Stepwise sequence variation in a minibinder against a UspA-family universal stress protein

The target was a nucleotide-binding universal stress protein of the UspA family, in a construct that may be a single domain of it. The binder was a 74-residue minibinder. Both the structures and the effects on binding described here were computed, and none has been tested by experiment.

Target sequence: MYDTILVPTDGSDPANRAVEHALALAEQYDSHVDALYCVETYRYGEPALSSAEIVLNDLEERGQALLNELAERADNYGAEVSTCLCHGRPWEEILTRADTVDADLIVIGYQGQSHSRGGKIGSVAERVVRSADRPVLTA

Starting binder sequence: HHLNDDDDRVEITYRKNGNTLTMVLERDPNGDGFDITASYEAETPPSEEDAAEMPRMFPRMLHVMMILMRHMQQ

The predicted pose of the binder on its target:
């Protein structure tokens, strides 16, 4: 039985597929879905401090909008959803949140859309799979 | 006009105490069904607790795959 499902999201197509899977499972199991958006502060900590607050506020607003949209989608599935916006390294925040909410399953997209910079977003899912002590579903 | 959709592969991994249970759901290349495969890897002979835990997890993971398979067919 899966009482709590953690679904990290960044708005990418793989993340949206992961959200769809998480909501379908939650409907069947009557699970609580915890949706997590992580503002990746390590990517924005090097620029001049005077502009960092504006960038972070924009990212937080966009992250909150994504979480709100997800909560609206959850109504179509009859799923109970909570949302969390955090700051830091995505894989660390995902693992910490899973412990905090005692997640029975982590549902995560395998390929994020952050590949535009040759970034390591694909490694987020890999690091979570390697380090989690609970089932991890990758989509 | 391909017979197959571009459906994604879904994988569940459960790793505990050096033991890993992996289950994969993917569309049959012929497009007439789905394949579910499972594998188990242990670095050392499992303890009595680990030996009991993995068989309990297998049917739970399979049930997830059955739900997703039905959802993906719609």
């Amino acid at each position: 039985m899966y009482d709590t499902i953690l679904v990290p999201t960044d708005g990418s197509d793989p993340a949206n597929r992961a959200v769809e899977h998480a909501l379908a499972l939650a409907e069947q199991y009557d699970s609580h879905v915890d949706a997590l958006y992580c503002v990746e502060t390590y990517r924005y900590g090097e620029p001049a401090l005077s502009s960092a607050e504006i960038v972070l506020n924009d990212l937080e607003e966009r992250g909150q909008a994504l979480l709100n949209e997800l909560a609206e989608r959850a109504d179509n599935y009859g799923a109970e959803v909570s949302t969390c916006l955090c700051h830091g390294r995505p894989w660390e925040e995902i693992l910490t949140r899973a412990d905090t909410v005692d997640a029975d399953l982590i549902v995560i997209g395998y390929q994020g859309q952050s590949h535009s910079r040759g970034g390591k977003i694909g490694s987020v899912a890999e690091r979570v799979v390697r380090s989690a002590d609970r089932p991890v579903l990758t989509a | 006009h391909h017979l197959n959709d571009d459906d994604d592969r879904v994988e569940i991994t459960y790793r505990k105490n050096g033991n890993t249970l992996t289950m994969v759901l993917e569309r049959d290349p012929n497009g007439d069904g789905f394949d579910i495969t499972a594998s188990y890897e242990a670095e050392t002979p499992p303890s009595e607790e680990d030996a009991a835990e993995m068989p309990r997890m297998f049917p739970r993971m399979l049930h997830v795959m059955m739900i997703l398979m039905r959802h993906m067919q719609q």

The starting design was modelled with two elements on the target. Its first strand ran beside the target strand containing V136, L137 and T138. Binder E11 and T13 made backbone-to-backbone hydrogen bonds with T138 and V136, while V10 and I12 rested on L137. Y14 lay against R134 and P135, and the R15 side chain bonded to the backbone of R130. The binder's helix covered target helical residues H21, A24, L25, Q28 and Y29, using V64, I67, L68, H71 and M72. H63 bonded to Y29, M57 sat on P135, and the backbone of R60 bonded to Y2. Each round below changed the best design so far, beginning with this one.

Round 1 tested R9H/E11D/M72L, two strand mutations and one near the end of the helix. The affinity class was predicted to be severely compromised, and the starting design was kept. E11 had paired with T138 through its backbone, M72 had covered H21, and R9 had only grazed T138 and A139. The variant could not be placed reliably on the target, so its contacts cannot explain the loss or assign it to one mutation.

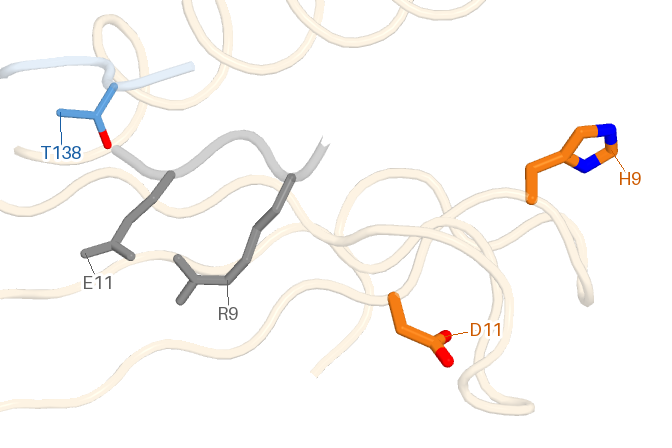
R9H/E11D laid onto the earlier design's pose near target T138, with the old side chains gray, the new ones orange and the target blue. Here and below, any dashes link polar atoms that lie close in one sampled model; only those that persist from model to model count as bonds in the text.

Round 2 tested V10F/I12V/M72L, again spanning strand and helix. Relative to the best design so far, these mutations were predicted to make the interaction with the target much weaker, so the starting design stayed. V10 had sat against H21 and L137, I12 against L137, and M72 against H21. No dependable placement was obtained for the variant. The larger F10 may have fitted poorly, but the three mutations were not separated.

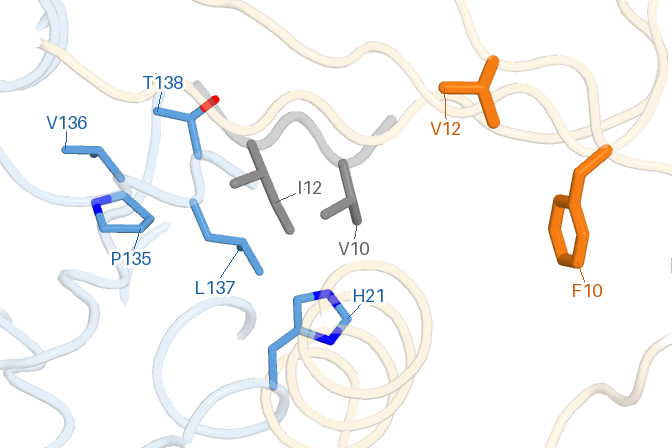
V10F/I12V laid onto the earlier design's pose, with target H21, P135, V136, L137 and T138.

Round 3 tested T13N/R60F/R70Y, one strand and two helix mutations. The predicted binding call was no change, and the mutations were not carried forward. N13 kept the contact with V129 and the backbone pairing with V136. At position 60, a backbone hydrogen bond to Y2 gave way to packing of F60 on Y2, a plausible exchange for an aromatic side chain. Position 70 had no firm contact afterwards, and R15 lost its bond to the R130 backbone.

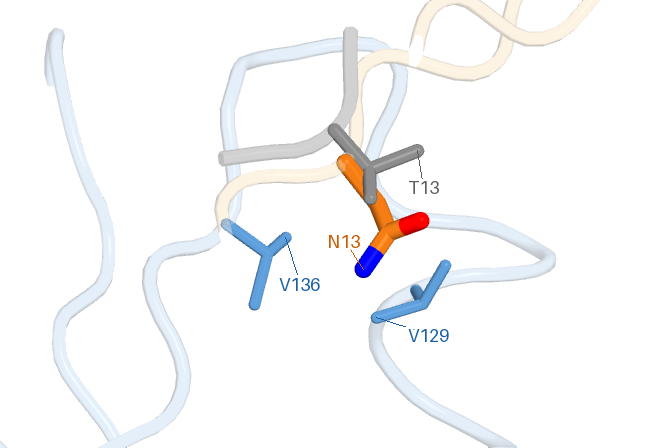
T13N beside target V129 and V136.

Round 4 tested D7N/T13V, in the loop before the strand and in the strand itself. The affinity class was predicted to be improved, and both mutations were carried forward. N7 now lay against R17, where D7 had made no steady contact. V13 kept both the V129 contact and the V136 backbone pairing; its less polar side chain may suit V129 better. Y14 also reached D133, although R15 lost its bond to R130. The gain belongs to the pair, not to either mutation alone.

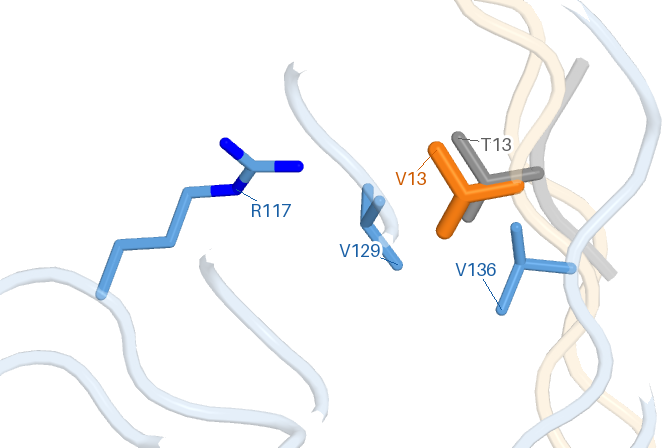
T13V with target R117, V129 and V136.

Round 5 tested I12V/V64I, exchanging similar aliphatic side chains on the strand and helix. Relative to the best design so far, the interaction was predicted to be neither stronger nor weaker, and the mutations were dropped. V12 kept L137 but lost the P135 contact that I12 had made. I64 still covered Y2 and L25, but touched L105 instead of Y29. The retained nonpolar character probably explains why so little changed.

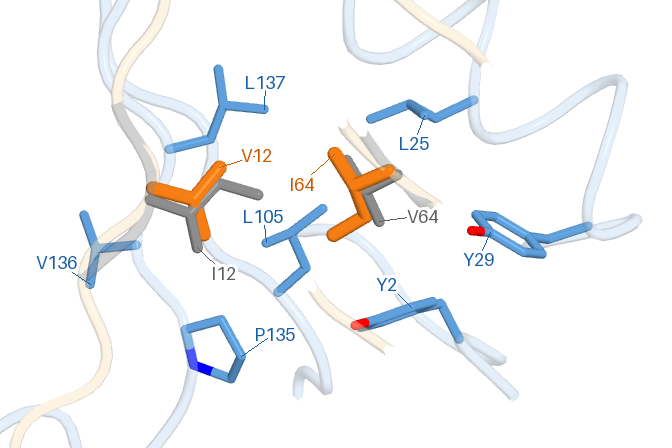
I12V/V64I with target Y2, L25, Y29, L105, P135, V136 and L137.

Round 6 tested R9F/K16E, near the two ends of the strand. The binding call was predicted to be no change, and neither mutation was kept. F9 grazed T138 and A139 much as R9 had. K16 had only lightly touched D133, and E16 lost that touch, as might be expected when two acids face each other. Y14 also let go of D133. These were evidently minor contacts in the model.

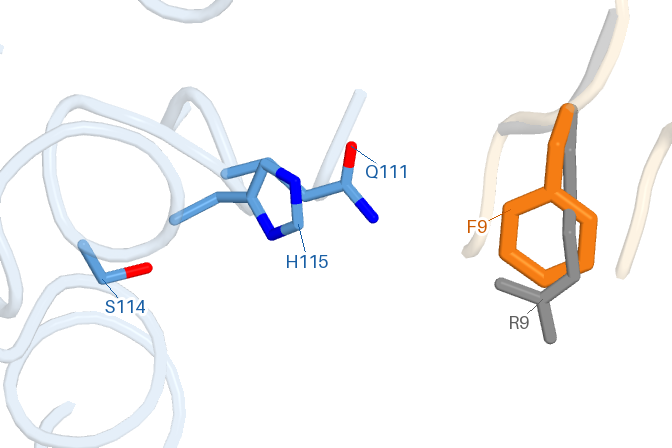
R9F with target Q111, S114 and H115.

Round 7 tested R60W/I67L, both on the helix. The affinity class was predicted to be compromised, and the best design so far was unchanged. W60 kept Y2 and added contacts with L105 and P135, while L67 still covered L25, Q28 and Y29. V64, however, lost its contact with Y2. The bulk of tryptophan may have disturbed its neighbors, since the extra contacts brought no predicted benefit.

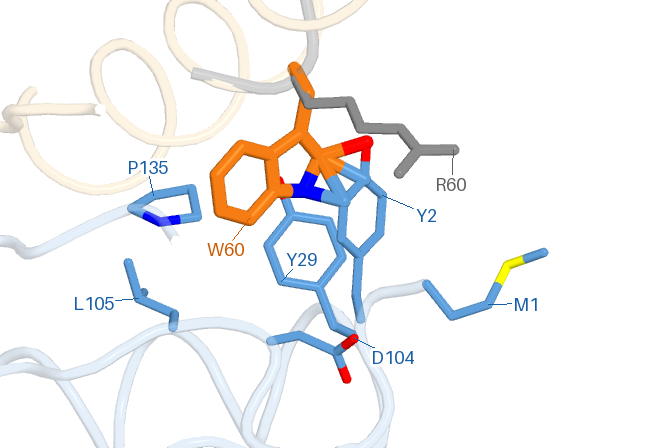
R60W with target M1, Y2, Y29, D104, L105 and P135.

Round 8 tested E11N/K16E, both on the strand. Relative to the best design so far, the pair was predicted to leave the interaction neither stronger nor weaker, and it was set aside. N11 kept the backbone pairing with T138 and added another hydrogen bond to that residue. E16 lost the light touch on D133, and Y14 lost its contact there too. The added polar contact may have offset these small losses.

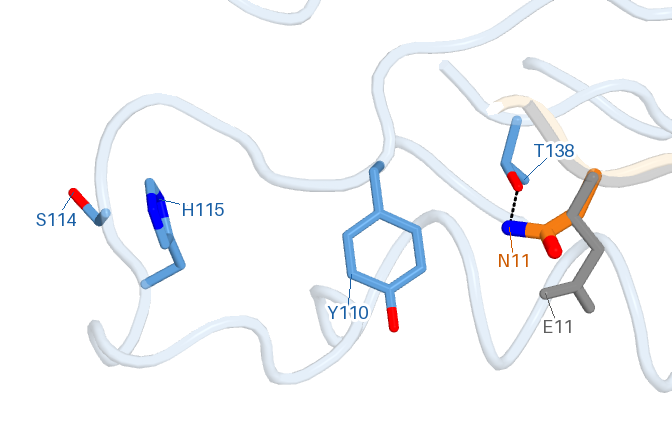
E11N with target Y110, S114, H115 and T138.

Round 9 tested D6E/I12F/L68E, in the loop, strand and helix. The predicted binding call was a heavy loss, and none of the three was kept. E6 retained the salt bridge with R17. F12 touched more of the target than I12 had, reaching Y2, L105 and V136 as well as P135 and L137. Yet V10 lost H21, Y14 lost D133 and M57 lost P135. E68 bonded to H21 but placed an acid beside nonpolar L25 and L137, a likely but unisolated cost.

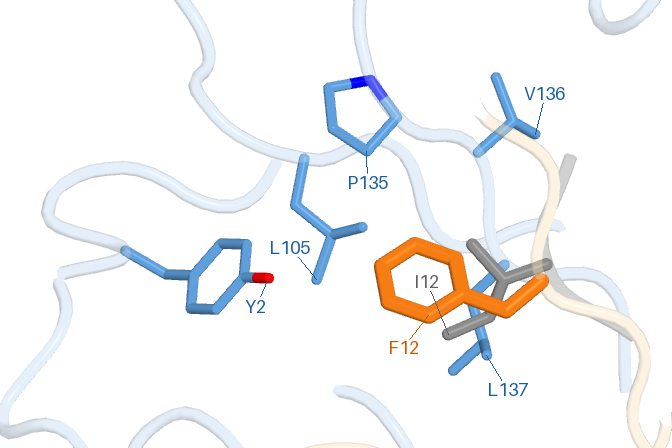
I12F with target Y2, L105, P135, V136 and L137.

Round 10 tested V13S/M57F, on the strand and helix. The affinity class was predicted to be compromised, and the best design so far stood. S13 kept the backbone pairing with V136 but no longer covered V129, consistent with its smaller, more polar side chain. F57 made no steady contact, whereas M57 had rested on P135. Y14 also lost D133. Two nonpolar contacts disappeared together, so their separate costs are unknown.

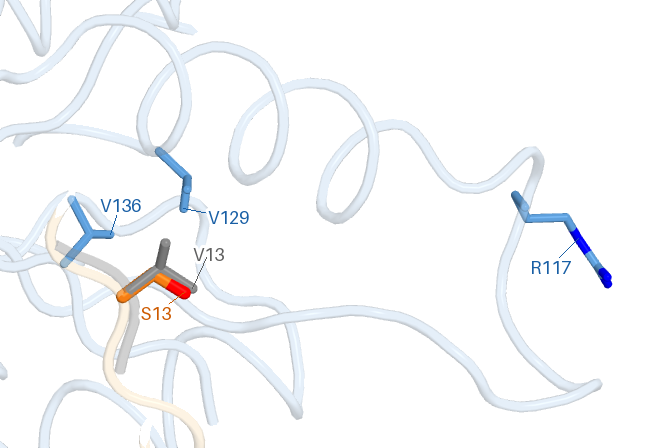
V13S with target R117, V129 and V136.

Round 11 tested V10L/Y14F/P55M, two strand mutations and one on the helix. Relative to the best design so far, they were predicted to make the interaction with the target stronger, and all three were carried forward. L10 stayed on H21 but exchanged L137 for A139. F14 kept D133, R134 and P135, so the lost hydroxyl was not needed for those contacts. Position 55 had no steady contact before or after. K16 now sat against D133, and L68 added L137. The gain cannot be divided among the three.

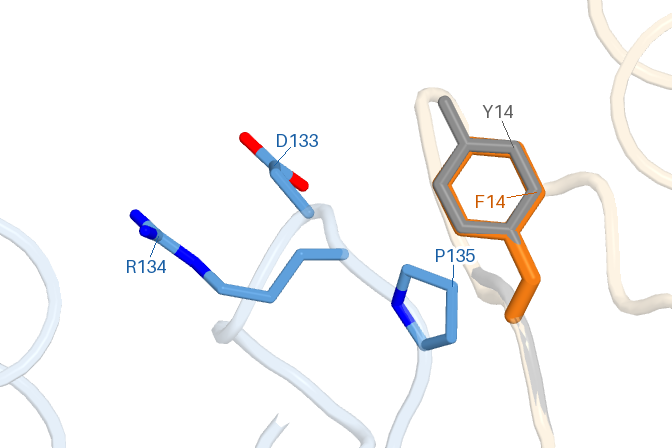
Y14F with target D133, R134 and P135.

Round 12 tested E11L/H63Y/I67M, one strand and two helix mutations. The binding call was predicted to be a loss, and the mutations were discarded. L11 kept its backbone bonding to T138. Y63 only grazed Y29, where H63 had bonded to it and packed against it. M67 kept L25 and Q28 but lost Y29. A new contact between M61 and P135 did not compensate. The weakened hold on Y29 is a reasonable suspect.

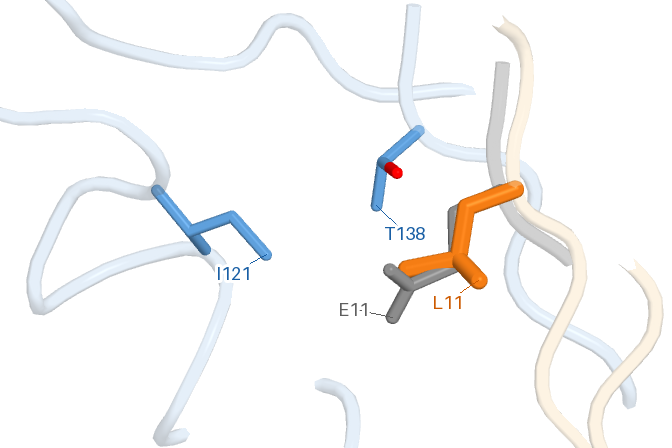
E11L with target I121 and T138.

Round 13 tested I12E/L68Q, placing polar side chains on the strand and helix. The affinity class was predicted to be severely compromised, and the best design so far remained. I12 had covered P135 and L137, and L68 had covered H21, L25 and L137. The variant had no trustworthy placement, so new contacts could not be read. Putting a charge and an amide among nonpolar residues probably hurt, though the two effects were not separated.

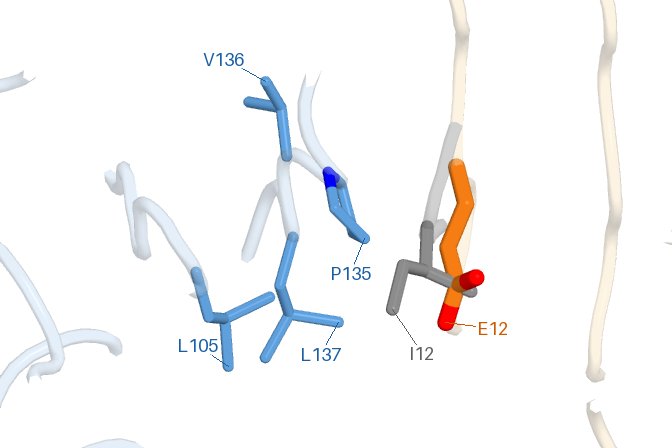
I12E laid onto the earlier design's pose, with target L105, P135, V136 and L137.

Round 14 tested E11I/M57L/I67R, one strand and two helix mutations. Relative to the best design so far, the interaction was predicted to be weaker, and nothing was carried forward. I11 kept its backbone bonding to T138, and L57 stayed on P135. R67 bonded to Q28 but gave up L25 and Y29. Replacing a nonpolar side chain with a charged one beside L25 is the likeliest cost, although the round did not isolate it.

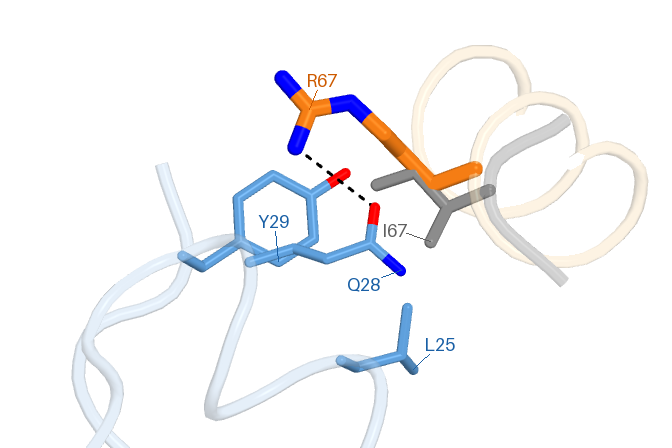
I67R with target L25, Q28 and Y29.

Round 15 tested D6F/R15G/H71Y, in the loop, strand and helix. The predicted binding call was a loss, and the best design so far was retained. D6 had held R17 through a salt bridge, packing and a backbone hydrogen bond; F6 lost all of these and turned to H21. G15 kept only a faint touch on D133, and K16 lost its contact there. Y71 still covered A24. Loss of the charge pairing with R17 may have contributed.

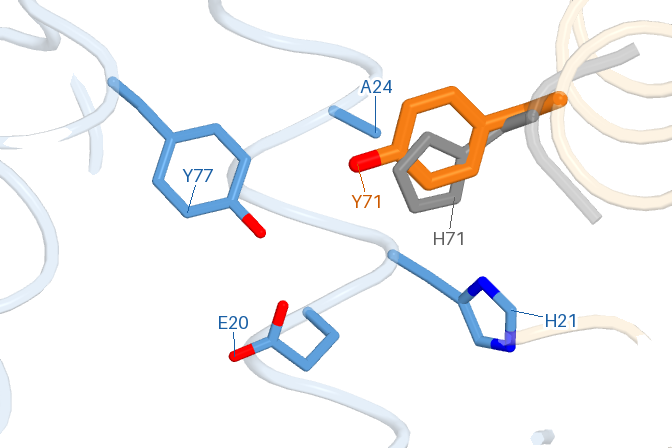
H71Y with target E20, H21, A24 and Y77.

Round 16 tested D6K/F14L/H63G, again in the loop, strand and helix. The affinity class was predicted to be unaltered, and the mutations were not adopted. K6 lost every steady contact with R17, as expected for two positive charges. L14 kept R134 and P135 but not D133. G63 merely brushed Y29, and V64 lost Y29 as well. The contacts do not explain why so many losses left the prediction level.

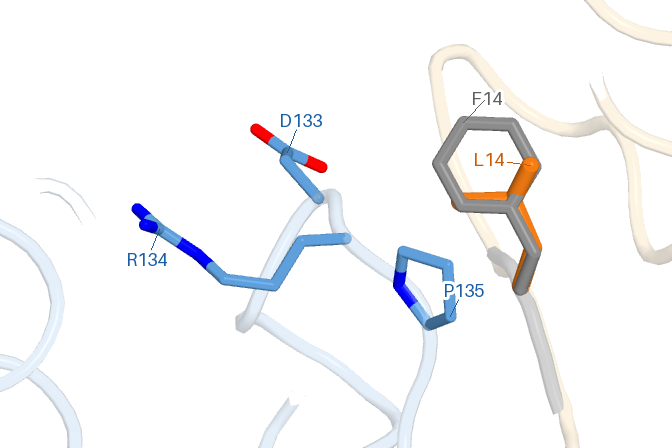
F14L with target D133, R134 and P135.

Round 17 tested L10F/E11V, neighboring strand positions. Relative to the best design so far, the interaction was predicted to be neither stronger nor weaker, so L10 and E11 stayed. F10 kept H21 and A139 and added L137. V11 preserved the backbone pairing with T138, and the backbone of V64 gained a bond to Y29. Both new side chains were nonpolar and seemed tolerated, but the added contacts brought no predicted gain.

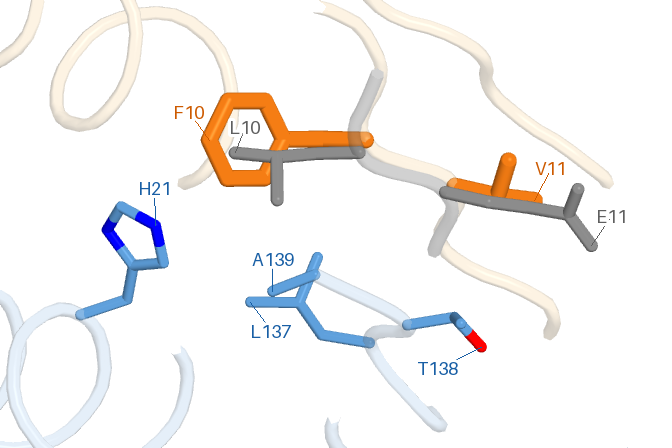
L10F/E11V with target H21, L137, T138 and A139.

Round 18 tested R9Y/R60K, on the strand and helix. The binding call was predicted to be no change, and neither mutation was kept. Y9 lost the faint touch on T138 and A139. K60 still lay against M1 and Y2 and kept its backbone bond to Y2, but lost the side-chain bond that R60 had made to the M1 backbone. Lysine's similar charge and length may have preserved the rest.

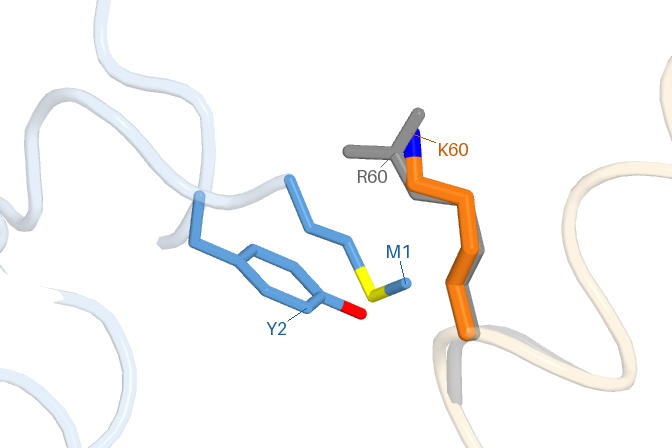
R60K with target M1 and Y2.

Round 19 tested D6E/N7D/V13T, two loop mutations and one on the strand. The affinity class was predicted to be unaltered, and the best design so far was kept. E6 and D7 both lost their steady contacts with R17, even though both were acidic. T13 kept V129 and the backbone pairing with V136. The contacts do not explain why losing the R17 interactions carried no predicted cost.

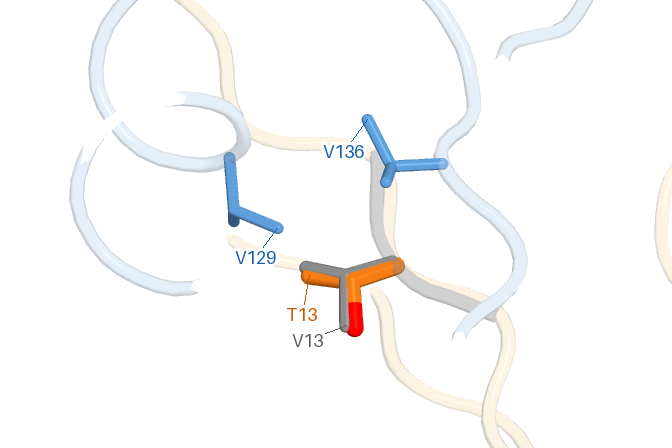
V13T with target V129 and V136.

The best design overall was therefore the one from round 11, which carried D7N, V10L, T13V, Y14F and P55M. It was predicted to bind much more strongly than the starting design, with a confidently modelled interface.

Final binder sequence: HHLNDDNDRLEIVFRKNGNTLTMVLERDPNGDGFDITASYEAETPPSEEDAAEMMRMFPRMLHVMMILMRHMQQ

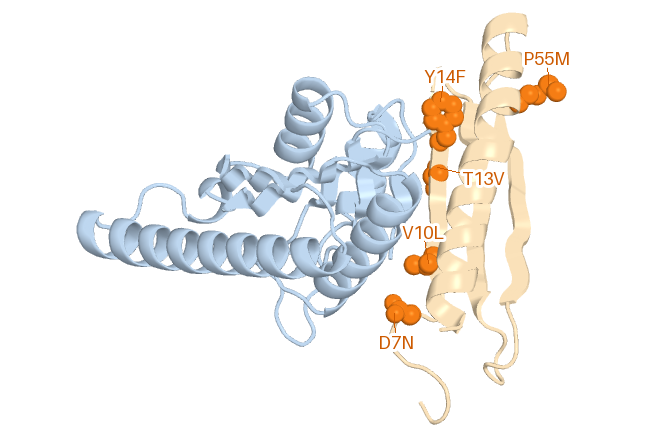
The whole final complex, with the target pale blue, the binder pale orange and the side chains that differ from the start shown as orange spheres.

Taken together, the predictions favored a binder that pairs its strand with target V136 to T138 and lays a largely nonpolar helix face over H21, L25 and Y29. On the strand, position 12 favored a mid-sized aliphatic side chain against P135 and L137: valine was tolerated in one pairing, whereas phenylalanine and glutamate appeared only in variants with large predicted losses. Position 13 favored a side chain that keeps V129 covered; valine and threonine both did so, and the smaller serine did not. Position 10 accepted leucine or phenylalanine in the final background. Position 14 accepted phenylalanine or leucine over P135. At position 11 the backbone bond to T138 mattered more clearly than the side chain, since asparagine and valine were both tolerated.

On the helix, position 68 favored leucine; glutamate and glutamine each accompanied a large predicted loss, though always with a change at position 12. Position 67 favored isoleucine over L25, Q28 and Y29, as leucine, methionine and arginine all appeared in weaker predicted variants, never alone. Methionine at position 57 suited P135. Position 60 tolerated lysine, and phenylalanine in an early background, while tryptophan came with a loss. Position 64 accepted valine or isoleucine.

Acidic D6 and polar N7 gave the final model its contacts with R17, but variants lacking those contacts were sometimes predicted to bind equally well, so they look helpful rather than essential. The same caution applies to H63 and Y29. The clearest things to avoid were charged or amide groups in the nonpolar patch around L25 and L137, and oversized side chains that add contacts at one point while loosening their neighbors.